# A nanobody at the helical face of a RelE/ParE family toxin

## The covered surface

The nanobody covered a mostly helical face of its target, a type II toxin-antitoxin RelE/ParE family toxin from Sphingobacteriaceae. This face had an aromatic centre, with acidic residues on one flank, lysines on another and a strand along its edge. All structures and binding effects described here were inferred by computation, not observed.

Target sequence: MAQRLIISSAAFDDFDRIIAFNNNRNHSEIYSKKIIKGLFDRFKKLAQNPRLGLRTSQANIYLLIWTDFYIYYKYTDQHSDIIIINVFHQKENI

Starting nanobody: QVQLVESGGGLVQSGDSLRLSCTASGRTIITLTLGWYRQAPGKRRELVADIDPLIYTNYADSVKGRFTISRDNTKDTVYLQMNSLKPEDTAVYYCNARRLSRGEDYWGKGTQVTVSS

Structure prediction before any mutation:
Amino acid sequence: MAQRLIISSAAFDDFDRIIAFNNNRNHSEIYSKKIIKGLFDRFKKLAQNPRLGLRTSQANIYLLIWTDFYIYYKYTDQHSDIIIINVFHQKENI
Amino acid sequence: QVQLVESGGGLVQSGDSLRLSCTASGRTIITLTLGWYRQAPGKRRELVADIDPLIYTNYADSVKGRFTISRDNTKDTVYLQMNSLKPEDTAVYYCNARRLSRGEDYWGKGTQVTVSS
């Protein structure tokens, strides 16, 4: 049972970047709003089932892949919070 | 620059309903926490309701069960549905949009709501 969903400041910065990129490319906010809604829906599912993601090489850091987005989050059984650390599009850092 | 514009205020009788709207321009609201605050004459501004990007809501005890906050991210608009209005709900109602971790804290100019007995 997930106890609390926390979105980090870094993850909110990632959302702003994703929004700006897609708004500029598409000349519209329609697609970026759909992306963010989809991400938030996935975060809520992580709160229901924190072990949905793949383990990473870093302790307590997990990766959930949704469409072309990589969602990094932190979870431990002891602290019960799900912390969204970062979200990246698969083409970022190329 | 972000602007918040409230509408829907007015003079009503006790027991009536009003719906306030607040529309943002200059920035999408989808990553902001949105809120309604009110200030009656001689009182401090108080939180009425807020709604975060994950759609979690908080309400002042004095309005629970009577007021409903909602957001429409496609229109960059936040609403306050006010039912069963009482004279003590008389105040200037202010729209707020914030993300304090980034120093964002935007306020509207307010809309007057007056409830006569």

Residues were numbered sequentially along each chain, not by an antibody scheme. At the outset, binder T31 and P53 met the target's aromatic patch (F12, F15 and F40), and binder L54 reached the strand at target L5 and I7. Binder R27, R99 and R102 faced the acidic pair, target D13 and D16. Each step applied one or more swaps to the reference, meaning the best design up to that point.

## The aromatic patch and its flanks

The predicted effect of P53->V, in step 1, was strongly favorable. Like the proline before it, this CDR2 valine lay against target F12 and F40, so no new partner explained the gain. Its branched side chain may have fitted the rings better, or removing proline may have relaxed the loop. The variant became the reference.

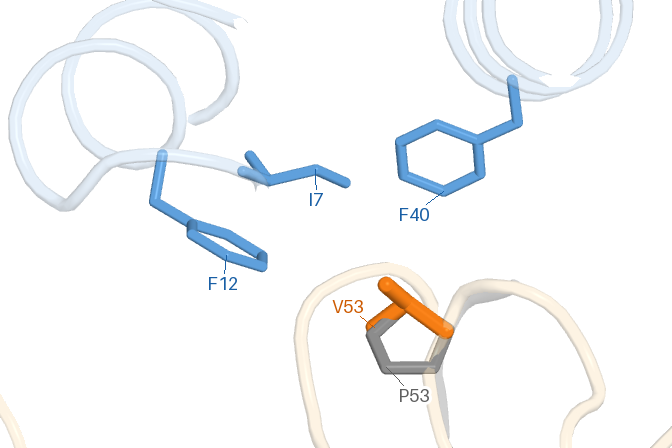
P53->V beside target I7, F12 and F40, with the old side chain in gray, the new one in orange and target residues in blue. Each close-up shows one of several predicted models, with close polar atoms joined by dashes; the discussion ignores those that don't recur across predictions.

Predicted affinity after R99->Q, in step 2, stood about level with that of the reference. The CDR3 arginine had rested on target F12 and formed salt bridges with target D13 and D16, whereas glutamine kept only the ring contact. Those bridges seemed dispensable in this setting, but with nothing gained the arginine stayed.

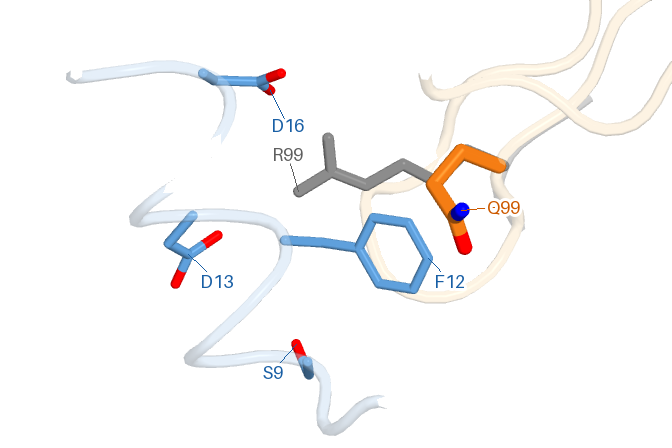
R99->Q with target S9, F12, D13 and D16.

In models of the complex, the T28->W variant of step 3 bound far less favorably than the reference. The small CDR1 threonine had sat against target I19. With tryptophan the nanobody could not be placed reliably, perhaps because the bulky ring had no room beside the target helices. The swap was discarded.

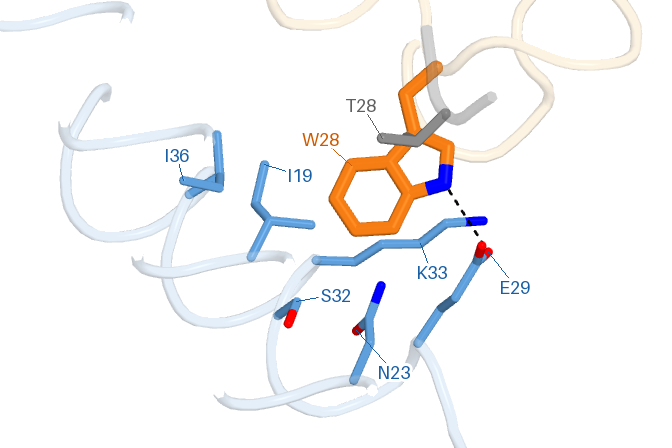
T28->W near target I19, N23, E29, K33 and I36.

## The CDR2 edge and neighbouring loops

Step 4 examined I55->E, and binding was predicted to be enhanced by it. Both the old and new CDR2 side chains only grazed target K44, although neighbouring binder L54 gained a contact with target F43. An acid plausibly suited an exposed position near a lysine better than a hydrophobic group did, even without a salt bridge. E55 joined V53 in the reference.

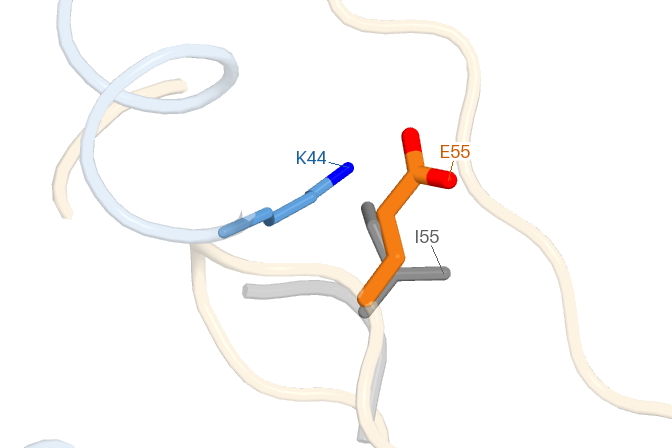
I55->E beside target K44.

The computed effect of Y56->E/R99->D, in step 5, was detrimental. Binder position 56 lost its faint touch on target A47. At position 99, aspartate gave up the F12 contact and both salt bridges, and put a negative charge near target D16. Binder R102 also lost its bridge to D13, while R27 gained one to D16. Repulsion was a plausible cause, but the two swaps were not separated, and neither was kept.

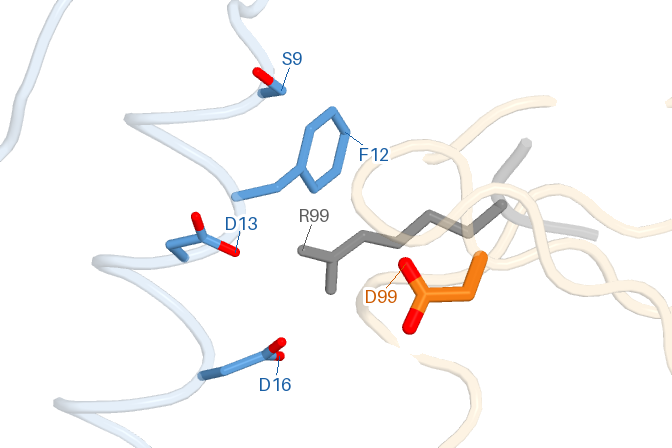
R99->D with target S9, F12, D13 and D16.

Expected affinity after T31->D/L54->Y, in step 6, fell far below that of the reference. Binder T31 had lain on target F12 and F15, while L54 had nestled among target L5, I7, F40 and F43 and made a backbone hydrogen bond with K44. The variant yielded no dependable model and was dropped. Either a charge against the rings or an oversized side chain near the strand could have been responsible.

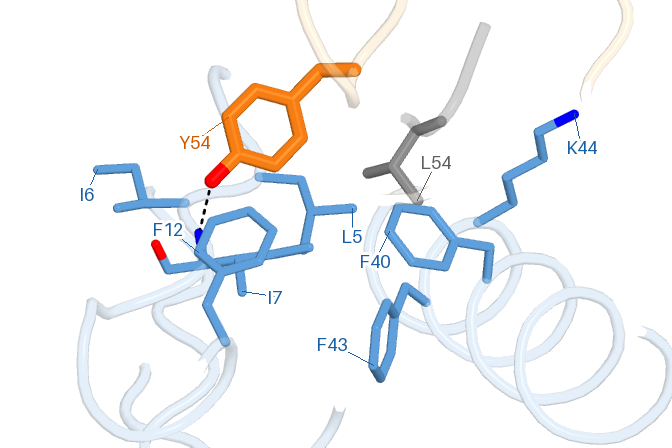
L54->Y among target L5, I7, F12, F40, F43 and K44.

When modelled with the target, the T28->E/V53->W variant of step 7 bound much less favorably than the reference. Binder T28 by then only brushed target E29 and K33, and V53 still lay on F12 and F40. The variant's placement was too uncertain to assign new contacts. Glutamate may have been repelled by target E29, or tryptophan may have overfilled the valine's space, and both were discarded.

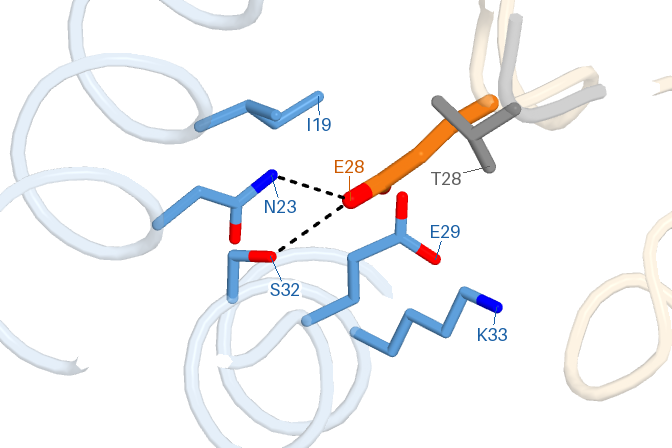
T28->E near target I19, E29, S32 and K33.

Step 8 returned to R99->Q, now alongside E55, and predicted binding was essentially unaffected. Glutamine again preserved the contact with target F12 while giving up the bridges to D13 and D16. Exposed salt bridges can contribute little once the cost of shedding water is paid, which may have applied here. The reference was unchanged.

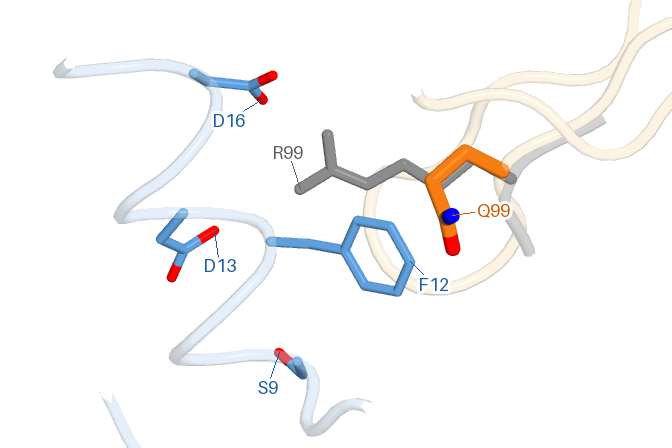
R99->Q beside target F12, D13 and D16.

The modelled effect of Y56->D, in step 9, was unfavorable. The binder's tyrosine had skimmed target A47, whereas aspartate found no lasting partner, and binder L54 exchanged its contact with target F43 for one with K44. These modest changes did not clearly account for the loss. Tyrosine remained in the reference.

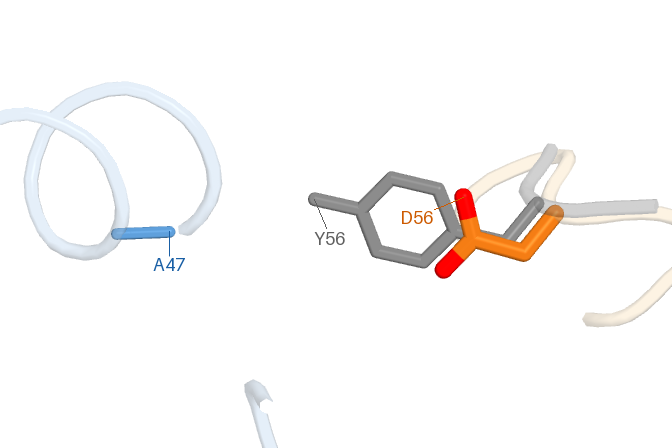
Y56->D near target A47.

## CDR1 and the rim of the interface

Predicted affinity after T28->P, in step 10, lay far below that of the reference. Proline rested against target E29, which threonine had only brushed. Elsewhere, binder T31 and R99 both lost target F12 and L54 lost F43, despite new contacts from binder R27, L54 and S101. Proline's constrained backbone may have shifted CDR1 and the nanobody's seating on the aromatic patch. Threonine was retained, having outperformed every variant that replaced it.

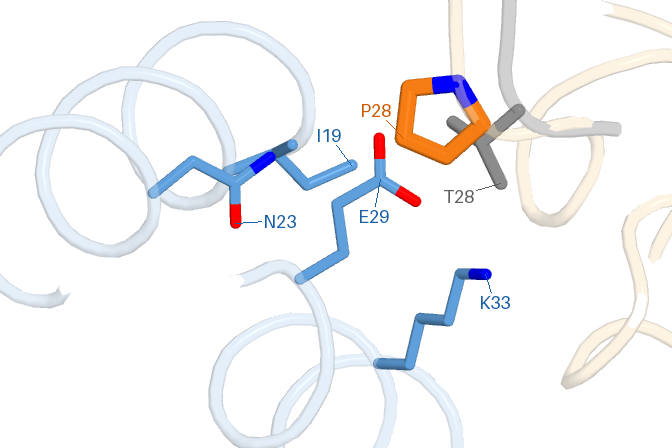
T28->P near target I19, N23, E29 and K33.

In the computed complex, the R102->T variant of step 11 bound less favorably than the reference. The CDR3 arginine had formed a salt bridge with target D13, which the short, neutral threonine could not replace. Binder T31 and R99 also left target F12, while L100 moved onto it. The arginine probably helped position CDR3 over the acidic flank, and it was kept.

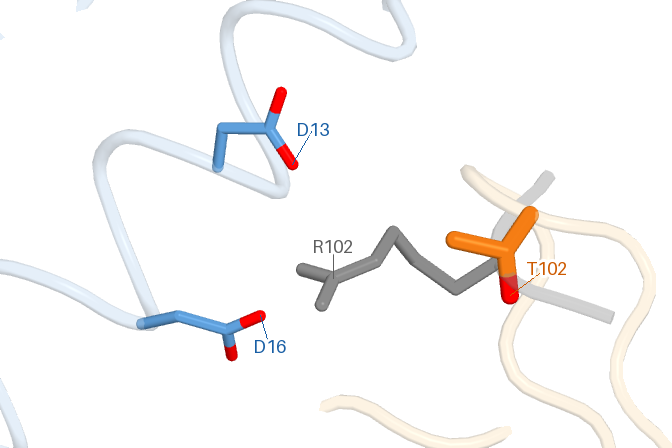
R102->T with target D13 and D16.

Step 12 examined T33->N, which left predicted binding about the same. Neither side chain at this CDR1 position engaged the target consistently, so exchanging one small polar group for another had little to disturb. The swap was not carried forward.

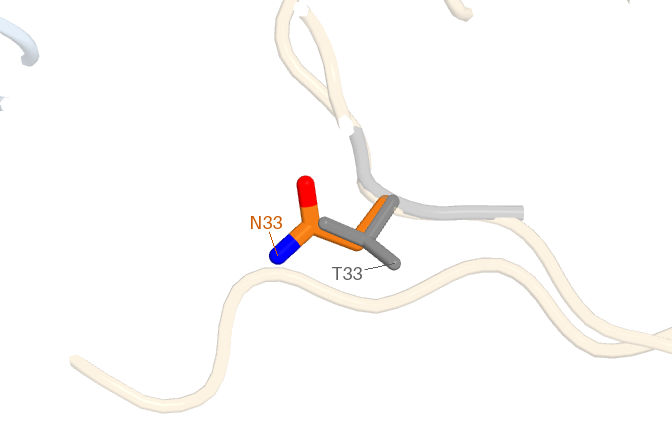
T33->N in the binder, with no target residue close enough to be drawn.

The predicted effect of L32->Y/Y56->D, in step 13, was favorable. Neither new side chain held a lasting contact with the target, but the interface rearranged. Binder T31 gained target F40, L54 exchanged F43 for K44, and S101 formed a hydrogen bond to the backbone of target I7. Meanwhile binder V53 lost F12, and R99 lost its bridge to D13.

Because Y56->D alone had been detrimental on the same reference, the gain appeared to depend on Y32, perhaps through support of the surrounding loops. Whether Y32 also needed D56 was not tested. Both swaps entered the reference.

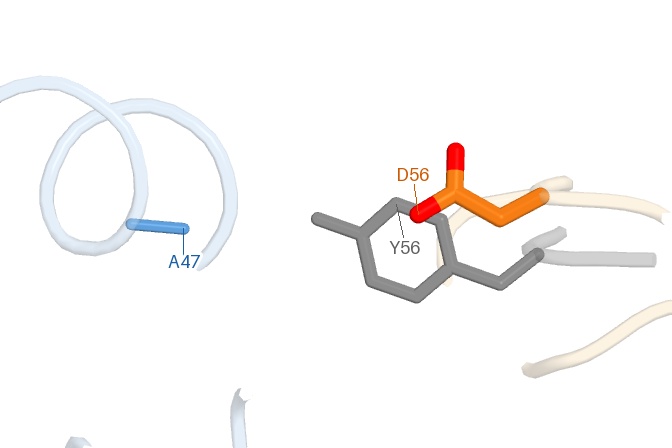
Y56->D, one swap of the pair, near target A47.

## CDR3, the acidic flank and the strand

Computed affinity after R99->Q, in step 14, stood below that of the new reference. Glutamine kept target F12 but lost the salt bridge to D16, which binder R102 took up. Binder S101 lost its contact with target S8 and its hydrogen bond to the backbone of S9. A previously neutral swap was thus rejected, possibly because R99 now helped hold CDR3 in its rearranged position.

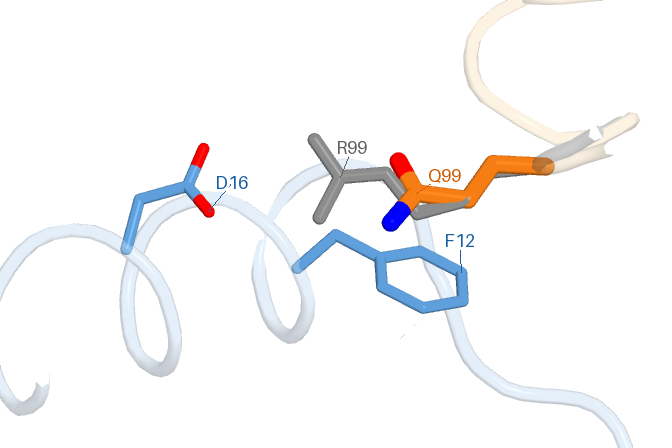
R99->Q against target F12 and D16.

In models of the complex, the R99->Q/L100->K variant of step 15 bound far less favorably than the reference. Position 99 changed as in the preceding step, and neither leucine nor lysine at binder position 100 reliably touched the target. Binder T31, however, lost target F40, and S101 lost both S8 and its bond to the I7 backbone. The penalty exceeded that of R99->Q alone, suggesting that L100 supported the loop's shape. The pair was dropped.

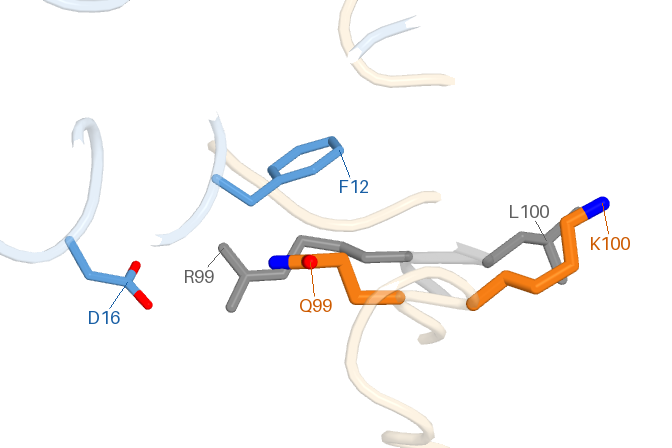
R99->Q/L100->K with target F12 and D16.

Step 16 examined R99->K, and binding was predicted to be greatly diminished. Lysine preserved the salt bridge to target D16 but left F12. Binder T31 again lost F40, and S101 slipped from target I7 and S8 toward S9. Charge alone was evidently insufficient: on this reference, arginine may have been favored because it could lie against the ring and pair with the acid at once. R99 stayed.

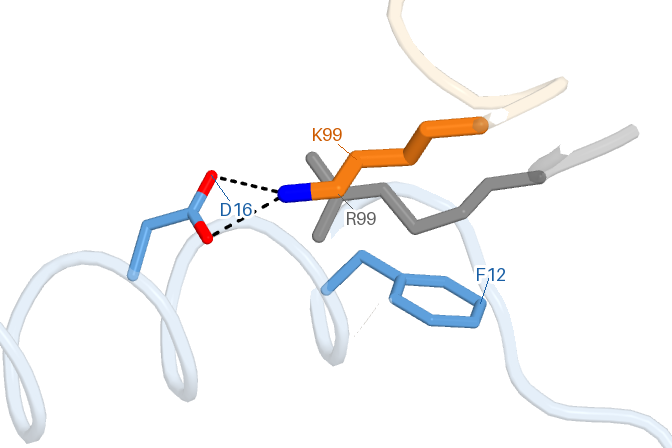
R99->K with target F12 and D16.

The modelled effect of R98->L/R99->Q, in step 17, was strongly detrimental. Binder position 98 had no persistent partner on the target before or after, and the contact changes matched those of R99->Q alone. The contacts therefore did not explain the extra penalty, which may have reflected a structural role for R98 within the nanobody. Neither swap was adopted.

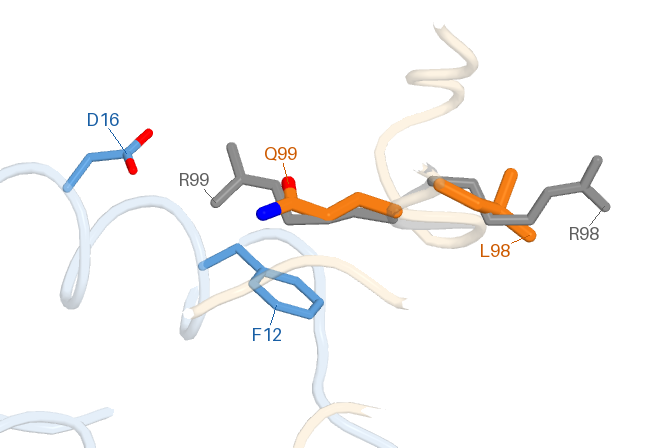
R98->L/R99->Q with target F12 and D16.

Predicted affinity after L54->V/R102->N, in step 18, stood far below that of the reference. Binder L54 had contacted target L5, F40 and K44, while R102 had rested on target S9 and F12 and bridged to D13. No trustworthy arrangement emerged for the variant, and it was discarded. Shortening side chains at both sites may have removed too much support, though their shares could not be separated.

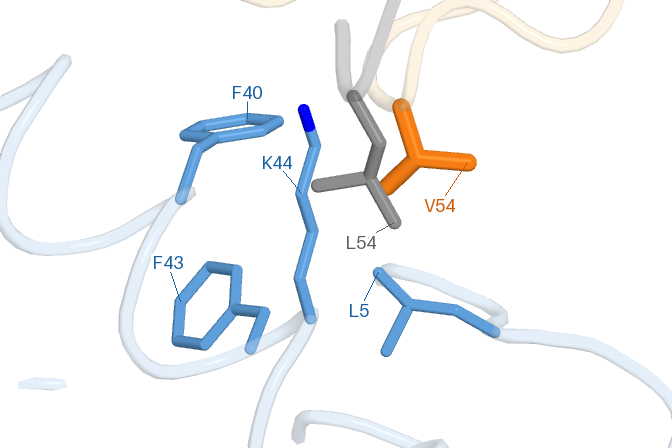
L54->V among target L5, F40, F43 and K44.

## The interface as a whole

The best design was that of step 13, carrying L32->Y/P53->V/I55->E/Y56->D. It was predicted to bind far better than the starting nanobody, and its interface was modelled with confidence.

Final nanobody: QVQLVESGGGLVQSGDSLRLSCTASGRTIITYTLGWYRQAPGKRRELVADIDVLEDTNYADSVKGRFTISRDNTKDTVYLQMNSLKPEDTAVYYCNARRLSRGEDYWGKGTQVTVSS

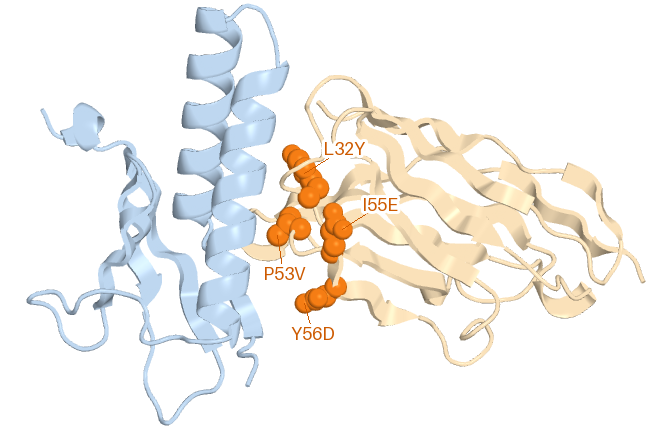
The whole final complex, with the target in pale blue, the binder in pale orange and side chains that differ from the start as orange spheres.

The predictions favored modestly sized, uncharged side chains over the target's aromatic patch: binder T31 on F12, F15 and F40, V53 on F40, and L54 spanning L5, F40 and K44. Beside them, they favored threonine at binder position 28 against target I19, glutamate at 55 near target K44, and tyrosine at 32, tested only with D56, as apparent indirect support. Binder I30, N73 and D76 held the region around target K33 but were never varied.

On the acidic flank, the predictions favored arginines at binder positions 99 and 102, each touching target F12 while pairing with D16 and D13 respectively. Between them, binder S101 bonded to the backbone of target I7 and S9, with R98 and L100 best left in place.

The predictions argued against tryptophan or proline at binder position 28, lysine at 99 and threonine at 102. On weaker evidence from paired swaps, they also discouraged acids at 28, 31 or 99, tryptophan at 53, and resizing L54. Tolerance depended on the rest of the design, since glutamine at 99 carried a predicted cost only after the interface had rearranged.